# Designing a minibinder for A-type ATP synthase subunit E

The target was A-type ATP synthase subunit E from Methanomicrobiales.

Target sequence: MGLEKLVKDIREKAKAEAEKLHAEAKADSDLILAAAGKRSDAIKLTAEEEVTKQASHIVSQEVAAANLLVKRELLNTQKALLDLVYENTRKEIAALPESFHKDAIRKLLSEAKKEIPAGTIFCNARDLAAAKALVAEAEFGKFKVGTPVDIDGGIIIEGEGAALQIDYSYRTFLAKVWESGLKDASDILFG

Starting minibinder: RSLAEMSDEEFVRFVRRAFNDDPERLSRRIIAGAAARYRSPDGGSPRLARRVLIALFVRELARQ

The two are predicted to dock like this:
């Protein structure tokens, strides 16, 4: 029975070598798959990080653009409200009693006389009768009333020979007040 | 009372009297109007802004 034991030993050695080769091939295959999986995971992680960075940048840009649009619309609305306040102020000044406009022309002519002692005054059609009455007074006897001009109120004074002119129209004073008072009006409206 | 709280007739009378007699009265009411805005929860108004501008305009005329 020595020959049967020898054949069995050869078969067991061959089976063990085959099992070893199969185990090594599986181990090599598992290493290749594991390395491929690690590279796949790294590619996915890098791609996810890049997408996240790009998405964050796009969102930041869109938020900034939206904030600029909101700011622009706010400023346009504020300008429209200020323009309306200005125009309604002009209307309310014009609606003051005729006695106020006469008193204003008297004050302005009195001040202008210090620099232009004689000449022609120009006012709007509303104030023409008041201006004529004022220049009929002895104090203003060196002045004449010209043809009405398109101003909101007050007077434009022209010296003899048109050498000197003073613009005491309401537009002049309201423009000065608007320049210095725009902050106050804006603070009252929007503050 | 603030500039915004006057009736139209009170406001006209006030600015005429201040123009002829004492333009610095306008300065006090402009300051008081600004202070009333800080005390009022709903202080901002086109009426107050308009009347402040009219008061400043009348004062500028009177200071000539």
């Amino acid at each position: 029975m020595g020959l049967e034991k020898l054949v069995k030993d050869i078969r067991e050695k061959a089976k063990a070598e085959a099992e070893k080769l199969h185990a090594e091939a599986k181990a090599d295959s598992d290493l290749i798959l594991a390395a491929a999986g690690k590279r796949s995971d790294a590619i996915k992680l890098t791609a996810e990080e890049e997408v996240t960075k790009q998405a964050s940048h796009i969102v930041s840009q869109e938020v900034a653009a939206a904030n600029l649009l909101v700011k622009r619309e706010l400023l346009n609305t504020q300008k429209a409200l200020l323009d309306l306040v200005y125009e309604n102020t002009r209307k309310e000044i014009a609606a003051l009693p005729e006695s106020f406009h006469k008193d204003a022309i008297r004050k302005l002519l009195s001040e202008a006389k210090k620099e232009i002692p004689a000449g022609t005054i120009f006012c709007n059609a509303r104030d023409l009768a008041a201006a004529k009455a004022l220049v009929a007074e002895a104090e203003f006897g060196k002045f004449k009333v010209g043809t009405p001009v398109d101003i909101d109120g007050g007077i434009i004074i022209e010296g003899e020979g048109a050498a000197l002119q003073i613009d005491y129209s309401y537009r002049t004073f309201l423009a000065k007040v608007w320049e210095s008072g725009l902050k106050d009006a804006s603070d009252i409206l929007f503050g | 009372r603030s500039l915004a709280e006057m009736s139209d007739e009170e406001f006209v009378r006030f600015v005429r009297r201040a123009f002829n007699d004492d333009p610095e009265r306008l300065s006090r009411r402009i300051i008081a109007g600004a202070a009333a805005r800080y005390r009022s929860p709903d202080g901002g108004s086109p009426r107050l802004a308009r009347r402040v501008l009219i008061a400043l305009f009348v004062r500028e005329l009177a200071r000539q």

All the structures and binding effects here came from computation, not from experiment.

## Leu56Met

Let's begin on the binder's third helix, where Leu56, which rested against the target's Val177, became methionine. This substitution was expected to enhance affinity over the starting design. Met56 kept Val177 and also reached the target's Gly181 and Asp184, probably because a longer, flexible chain could lie further along that helix. This variant became the reference, the design to beat and to build on.

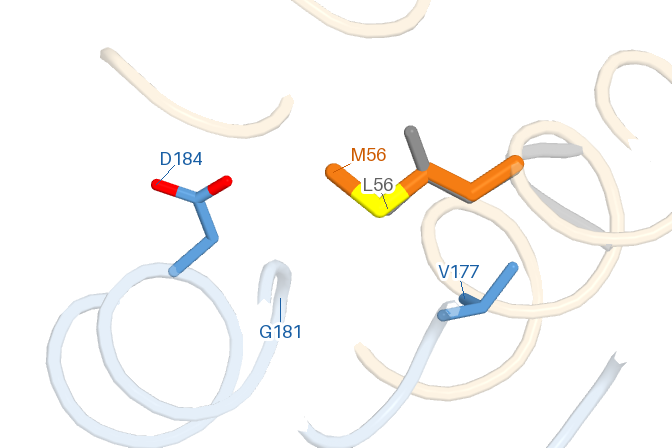
Binder substitution Leu56Met beside Val177, Gly181 and Asp184, with the old side chain gray, the new one orange and target residues blue. Each close-up shows one of several predicted models, with close polar atoms joined by dashes; the description keeps to bonds found in a majority of the models.

## Phe19Ile

Over on the first helix, binder Phe19 lay across the target's Phe100, Asp103, Ala104 and Lys107. Replacing it with isoleucine was expected to reduce affinity sharply. Ile19 fell short of Lys107, and binder Leu61 lost Phe100. Despite some new contacts elsewhere, a short, branched chain seemed a poor stand-in for a flat ring.

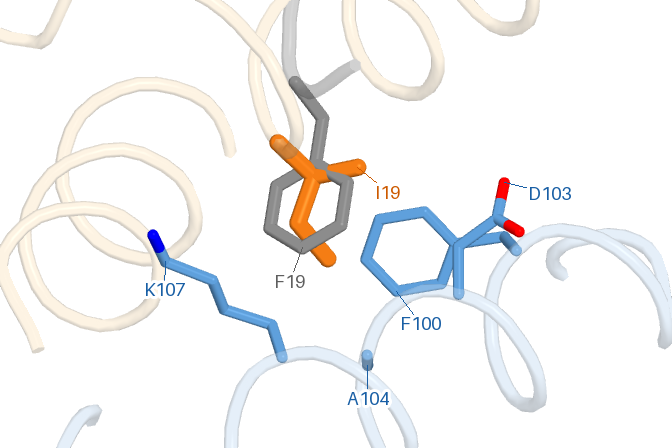
Phe19Ile with the target's Phe100, Asp103, Ala104 and Lys107.

## Ala34Leu

Ala34, on the binder's second helix, only grazed the target's Asp184 and Ile188. With leucine there, affinity was expected to stay about the same. The larger side chain found no lasting hold on the target, and the reference kept alanine.

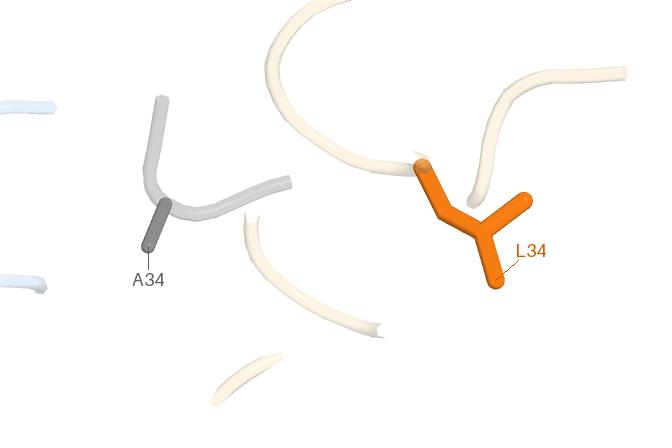
Ala34Leu, with the old binder laid onto the new pose and no target residue near enough to draw.

## Phe57Tyr

Now consider adding just a hydroxyl to Phe57, a third-helix binder residue nestled among the target's Ile93, Tyr170, Phe173 and Leu174. Tyrosine was expected to reduce affinity greatly. The variant could not be placed reliably on the target, so its contacts were unknown. Plausibly, this greasy pocket offered the hydroxyl neither room nor a hydrogen-bonding partner.

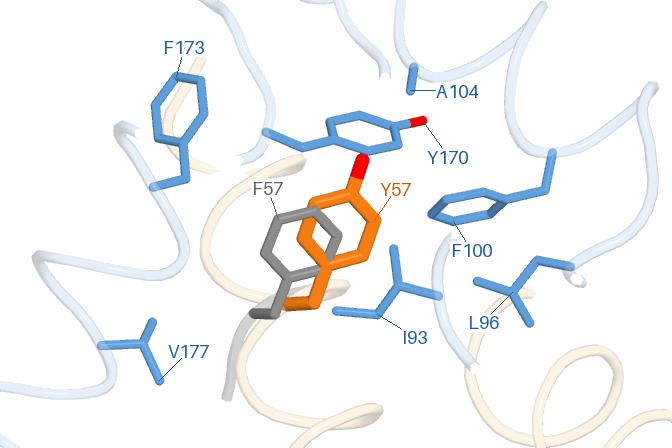
Phe57Tyr, laid onto the earlier design's pose, among the target's Ile93, Leu96, Phe100, Ala104, Tyr170, Phe173 and Val177.

## Leu61Val

One turn along, binder Leu61 touched the target's Phe100, Leu108, Tyr170 and Phe173. Shortening it to valine was expected to leave affinity essentially unchanged. Val61 retained only Leu108 and Phe173, but binder Phe57 picked up Phe100, which may have compensated. Leucine stayed.

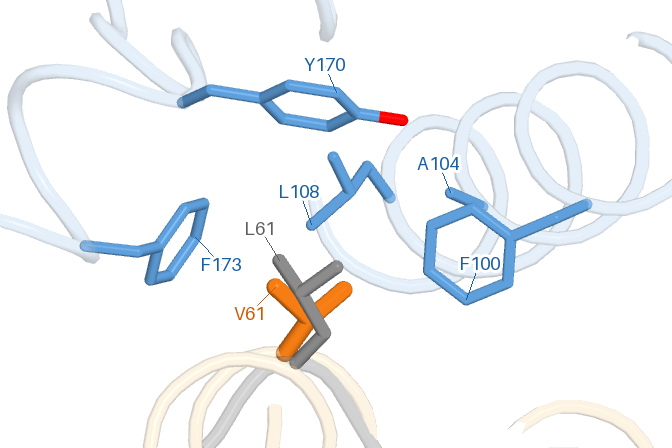
Leu61Val with the target's Phe100, Ala104, Leu108, Tyr170 and Phe173.

## Leu3Ile, Arg17Glu, Phe19Tyr and Met56Leu

These binder substitutions came together. Leu3 and Arg17 had no stable partners on the target, Phe19 covered its patch from Phe100 to Lys107, and Met56 touched Val177, Gly181 and Asp184. The combination was expected to reduce affinity and was dropped.

Ile3 and Glu17 stayed clear of the target. Tyr19 preserved the ring's contacts and added a backbone hydrogen bond with Lys107, while Leu56 reached only Val177. Giving up methionine's reach may have contributed, though the effects could not be separated.

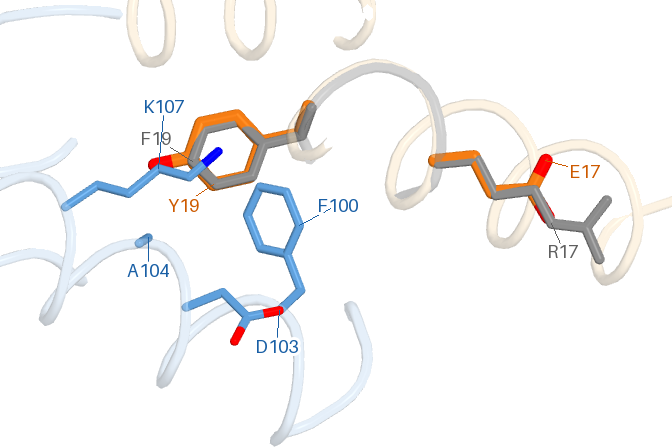
Phe19Tyr and Arg17Glu, with the target's Phe100, Asp103, Ala104 and Lys107.

## Gln64Ile

The binder's last residue, Gln64, leaned on the target's Phe173 in the reference. Swapping in isoleucine was expected to make little difference to affinity. Ile64 added the target's Lys107, Glu111 and Tyr168, but binder Leu61 lost Leu108, perhaps cancelling the gain. The substitution was not kept.

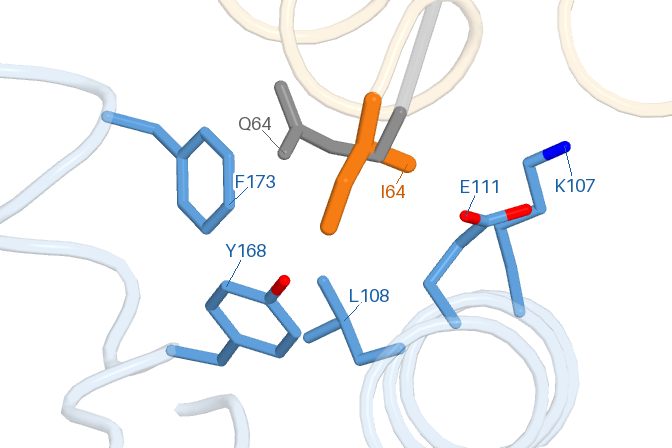
Gln64Ile with the target's Lys107, Leu108, Glu111, Tyr168 and Phe173.

## Phe11Tyr

Back on the first helix, binder Phe11 just brushed the target's Glu92. Tyrosine here was expected to reduce affinity substantially. Tyr11 made no persistent contact with the target, and so small a change at the interface hardly explained the result. The hydroxyl may have disturbed the binder's own packing.

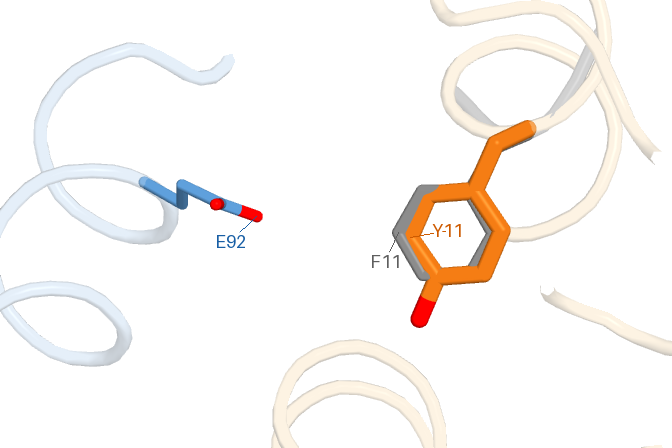
Phe11Tyr near the target's Glu92.

## Ala36Arg

Next, Ala36, on the binder's second helix and without a regular target partner, became arginine. No real change in affinity was expected. Arg36 merely skimmed the target's Ile188, apparently too peripheral to help, and binder Glu60 lost its packing against the target's Lys176. Alanine remained.

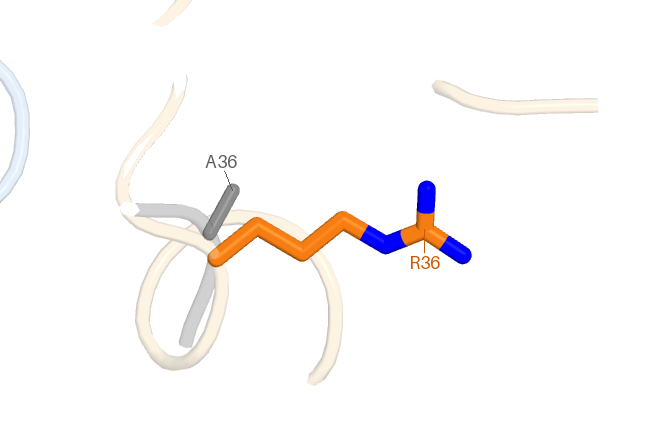
Ala36Arg, with no target residue close enough to show.

## Phe19Trp

What about a larger ring at binder position 19, where phenylalanine spanned the target's Phe100, Asp103, Ala104 and Lys107? Tryptophan was expected to reduce affinity by a wide margin. It touched the same residues, but binder Asn20 lost its hydrogen bond to Asp103 and Met56 lost the target's Asp184. Taken with isoleucine, this suggested a site sensitive to shape, where extra bulk unsettled other contacts.

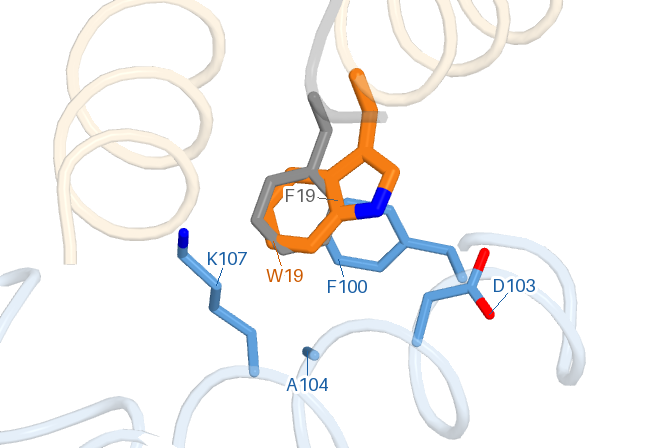
Phe19Trp against the target's Phe100, Asp103, Ala104 and Lys107.

## Arg29Gln

Arg29, on the binder's second helix, had no enduring contact with the target. Changing it to glutamine was expected to enhance affinity, and this variant became the reference. Gln29 did not engage the target either, so contacts offered no explanation. Removing a charge from an arginine-rich binder might have eased internal repulsion.

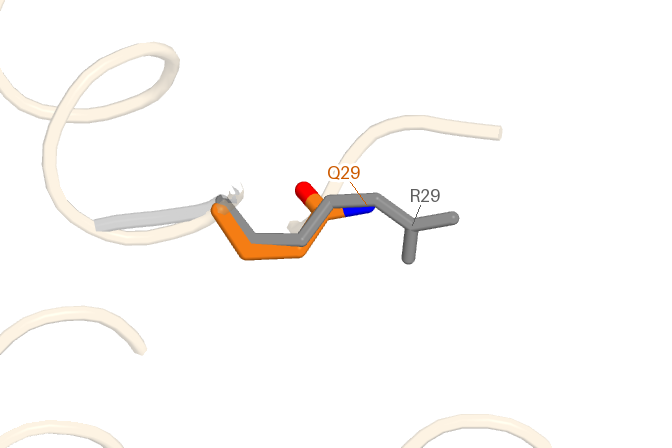
Arg29Gln, with no target residue within drawing range.

## Arg37Leu

In this reference, binder Arg37 hovered at the target's tail, lightly touching Asp187 through Gly191. Leucine in its place was expected to reduce affinity. Leu37 settled against the target's Ile188, but binder Leu48 and Ala49 lost that residue, and Pro46 lost the target's Leu189. The new side chain may have drawn the tail away from the binder's third helix.

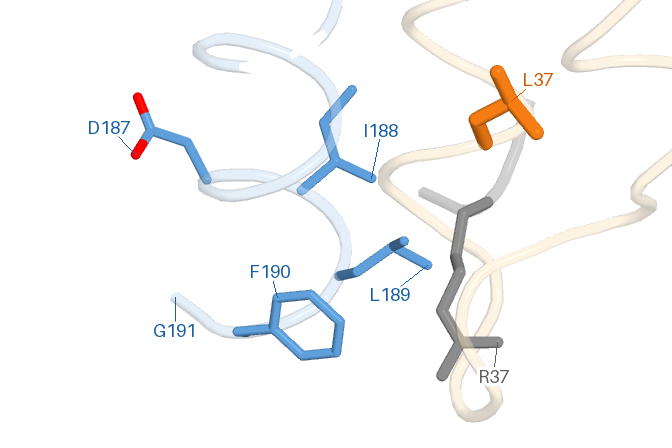
Arg37Leu beside the target's Asp187, Ile188, Leu189, Phe190 and Gly191.

## Val52Tyr

On that third helix, binder Val52 also sat against the target's Ile188. Enlarging it to tyrosine was expected to reduce affinity markedly. Tyr52 kept Ile188 and even hydrogen-bonded to the target's Asp184, while binder Glu60 lost the target's Val177. A likely reading is that the ring was too bulky to let the helices sit closely.

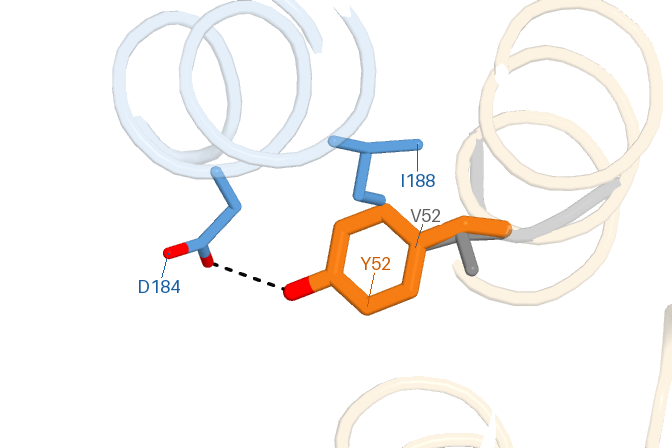
Val52Tyr with the target's Asp184 and Ile188.

## Leu48Phe

A turn earlier, binder Leu48, another partner of the target's Ile188, became phenylalanine. This substitution was expected to reduce affinity, so leucine stayed. Phe48 still touched Ile188, leaving no obvious cause in the contacts, although a rigid ring may have fitted less comfortably.

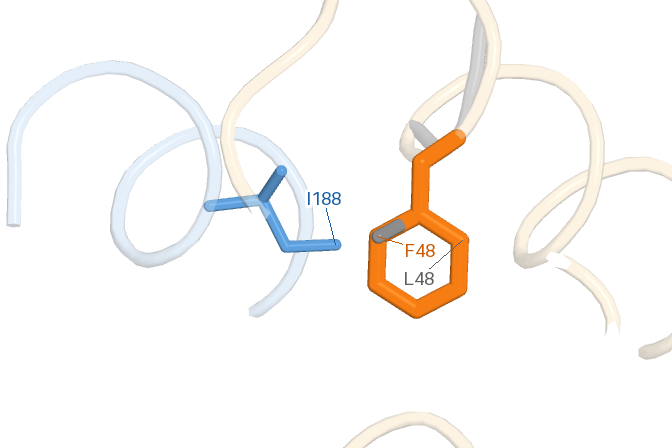
Leu48Phe next to the target's Ile188.

## Arg16Lys, Asn20Asp, Arg37Gln and Leu61Ser

Here the changes spanned the binder. Arg16 had hydrogen-bonded to the target's Ser99, lain against Phe100 and formed a salt bridge with Asp103, to which binder Asn20 also hydrogen-bonded. Arg37 had grazed the target's tail, and Leu61 had touched its Phe100, Leu108 and Phe173.

Together, the substitutions were expected to reduce affinity severely, and no trustworthy binding arrangement emerged. Asp20 could have repelled Asp103, and Ser61 could have left a hydrophobic patch uncovered, but neither was tried alone.

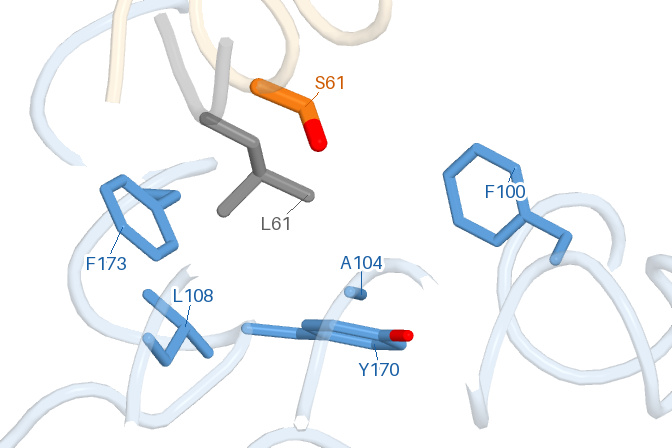
Leu61Ser with the target's Phe100, Ala104, Leu108, Tyr170 and Phe173.

## Arg16Phe, Arg37Ile, Leu53Met and Ile54Leu

Again binder Arg16 held the target's Ser99, Phe100 and Asp103, and Arg37 skirted its tail. On the third helix, Leu53 touched the target's Trp178 and Gly181, and Ile54 its Glu92 and Ile93. This set was expected to reduce affinity heavily.

Phe16 lay against Ser99, Phe100 and Asp103 without arginine's polar bonds. Met53 traded Gly181 for the target's Thr89, Leu54 kept the old partners, and Ile37 had no firm contact. As with Arg37Leu, binder Pro46, Leu48 and Ala49 let go of the tail. Both the polar and the tail losses were plausible contributors.

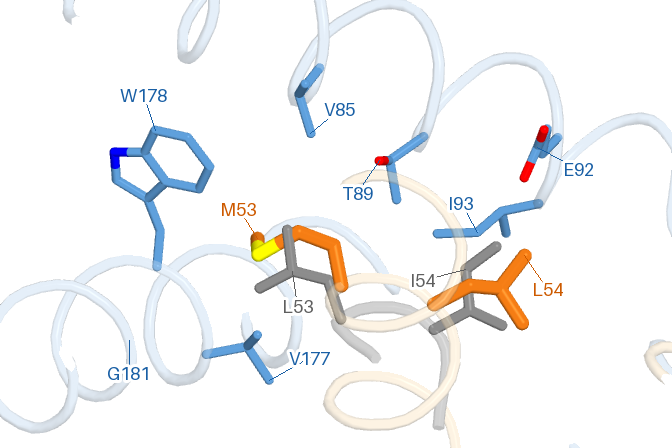
Leu53Met and Ile54Leu with the target's Val85, Thr89, Glu92, Ile93, Val177, Trp178 and Gly181.

## Met56Leu

Binder Met56, now touching the target's Val177 and Gly181, was returned to leucine on its own. The reversal was expected to reduce affinity. Leu56 held only Val177, and although binder Leu61 regained the target's Tyr170, the result supported the idea that methionine's reach mattered. Methionine stayed.

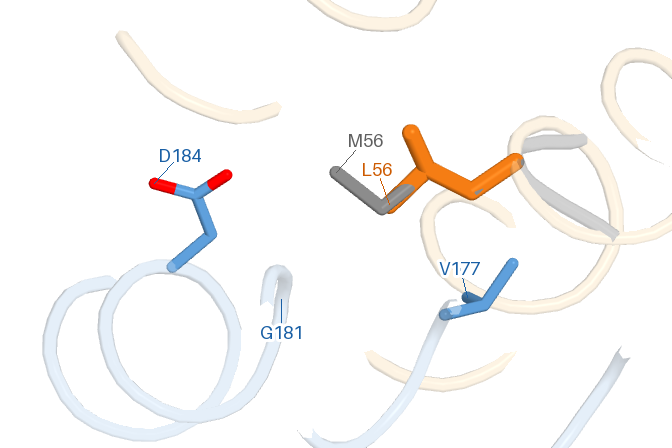
Met56Leu with the target's Val177, Gly181 and Asp184.

## Asn20Arg, Arg37Ala, Tyr38Pro and Ser45Lys

Before these substitutions, binder Asn20 hydrogen-bonded to the target's Asp103, Arg37 brushed its tail, Tyr38 had no settled partner, and Ser45 grazed its Ile188 and Leu189. The combination was expected to enhance affinity and became the reference.

Ala37 and Lys45 both nestled against Ile188, and the third helix kept its hold on the tail. Arg20 only skimmed Asp103, and Pro38 stayed off the target. Binder Val15 gained the target's Phe100, while Met56 lost Gly181. Snugger packing around Ile188 may have helped, but no single substitution could be credited.

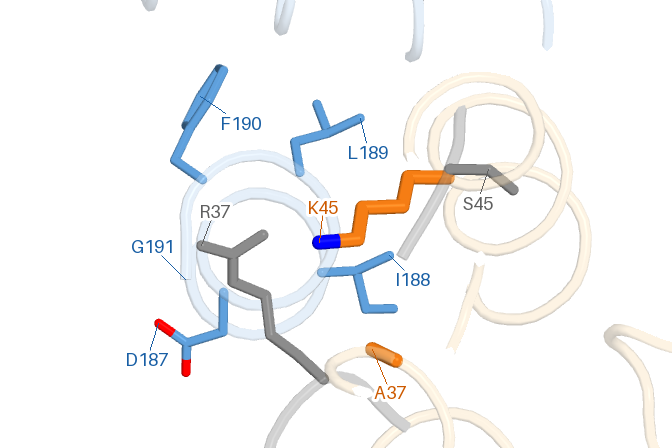
Arg37Ala and Ser45Lys with the target's Asp187, Ile188, Leu189, Phe190 and Gly191.

## The resulting design

That last variant was the best overall, carrying Asn20Arg, Arg29Gln, Arg37Ala, Tyr38Pro, Ser45Lys and Leu56Met. It was expected to enhance affinity greatly over the start, and its interface was modelled with confidence.

Final minibinder: RSLAEMSDEEFVRFVRRAFRDDPERLSRQIIAGAAAAPRSPDGGKPRLARRVLIAMFVRELARQ

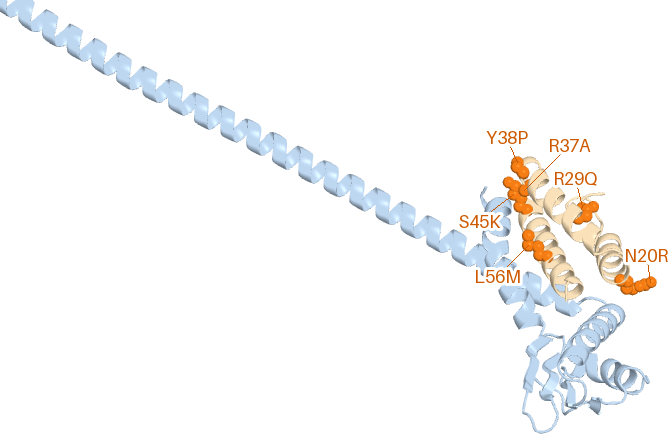
The whole final complex, with the target pale blue, the binder pale orange and side chains that differ from the start as orange spheres.

## What this target wants from a binder

The predictions favored a largely hydrophobic third helix. Binder Phe57 sat among the target's Ile93, Tyr170, Phe173 and Leu174, supported by Leu53, Ile54, Val58 and Leu61, with valine tolerated at 61. Methionine was preferred to leucine at 56, beside the target's Val177. Salt bridges flanked this core, from binder Arg50 to target Glu92 and from binder Glu60 to target Lys176.

On the first helix, the predictions favored phenylalanine at 19, over the target's Phe100 to Lys107. Binder Arg16 hydrogen-bonded to the target's Ser99, though its value was never isolated. Around the target's Ile188 and Leu189, they favored modest aliphatic side chains, namely binder Pro46, Leu48, Ala49 and Val52, joined by Ala37 and Lys45 as part of a set. Away from the interface, glutamine was preferred to arginine at 29.

The predictions argued against tyrosine at binder positions 11 and 57, isoleucine or tryptophan at 19, leucine at 37, phenylalanine at 48 and tyrosine at 52. Above all, they appeared to favor side chains that fitted without disturbing their neighbors, since added contacts alone did not reliably raise predicted affinity.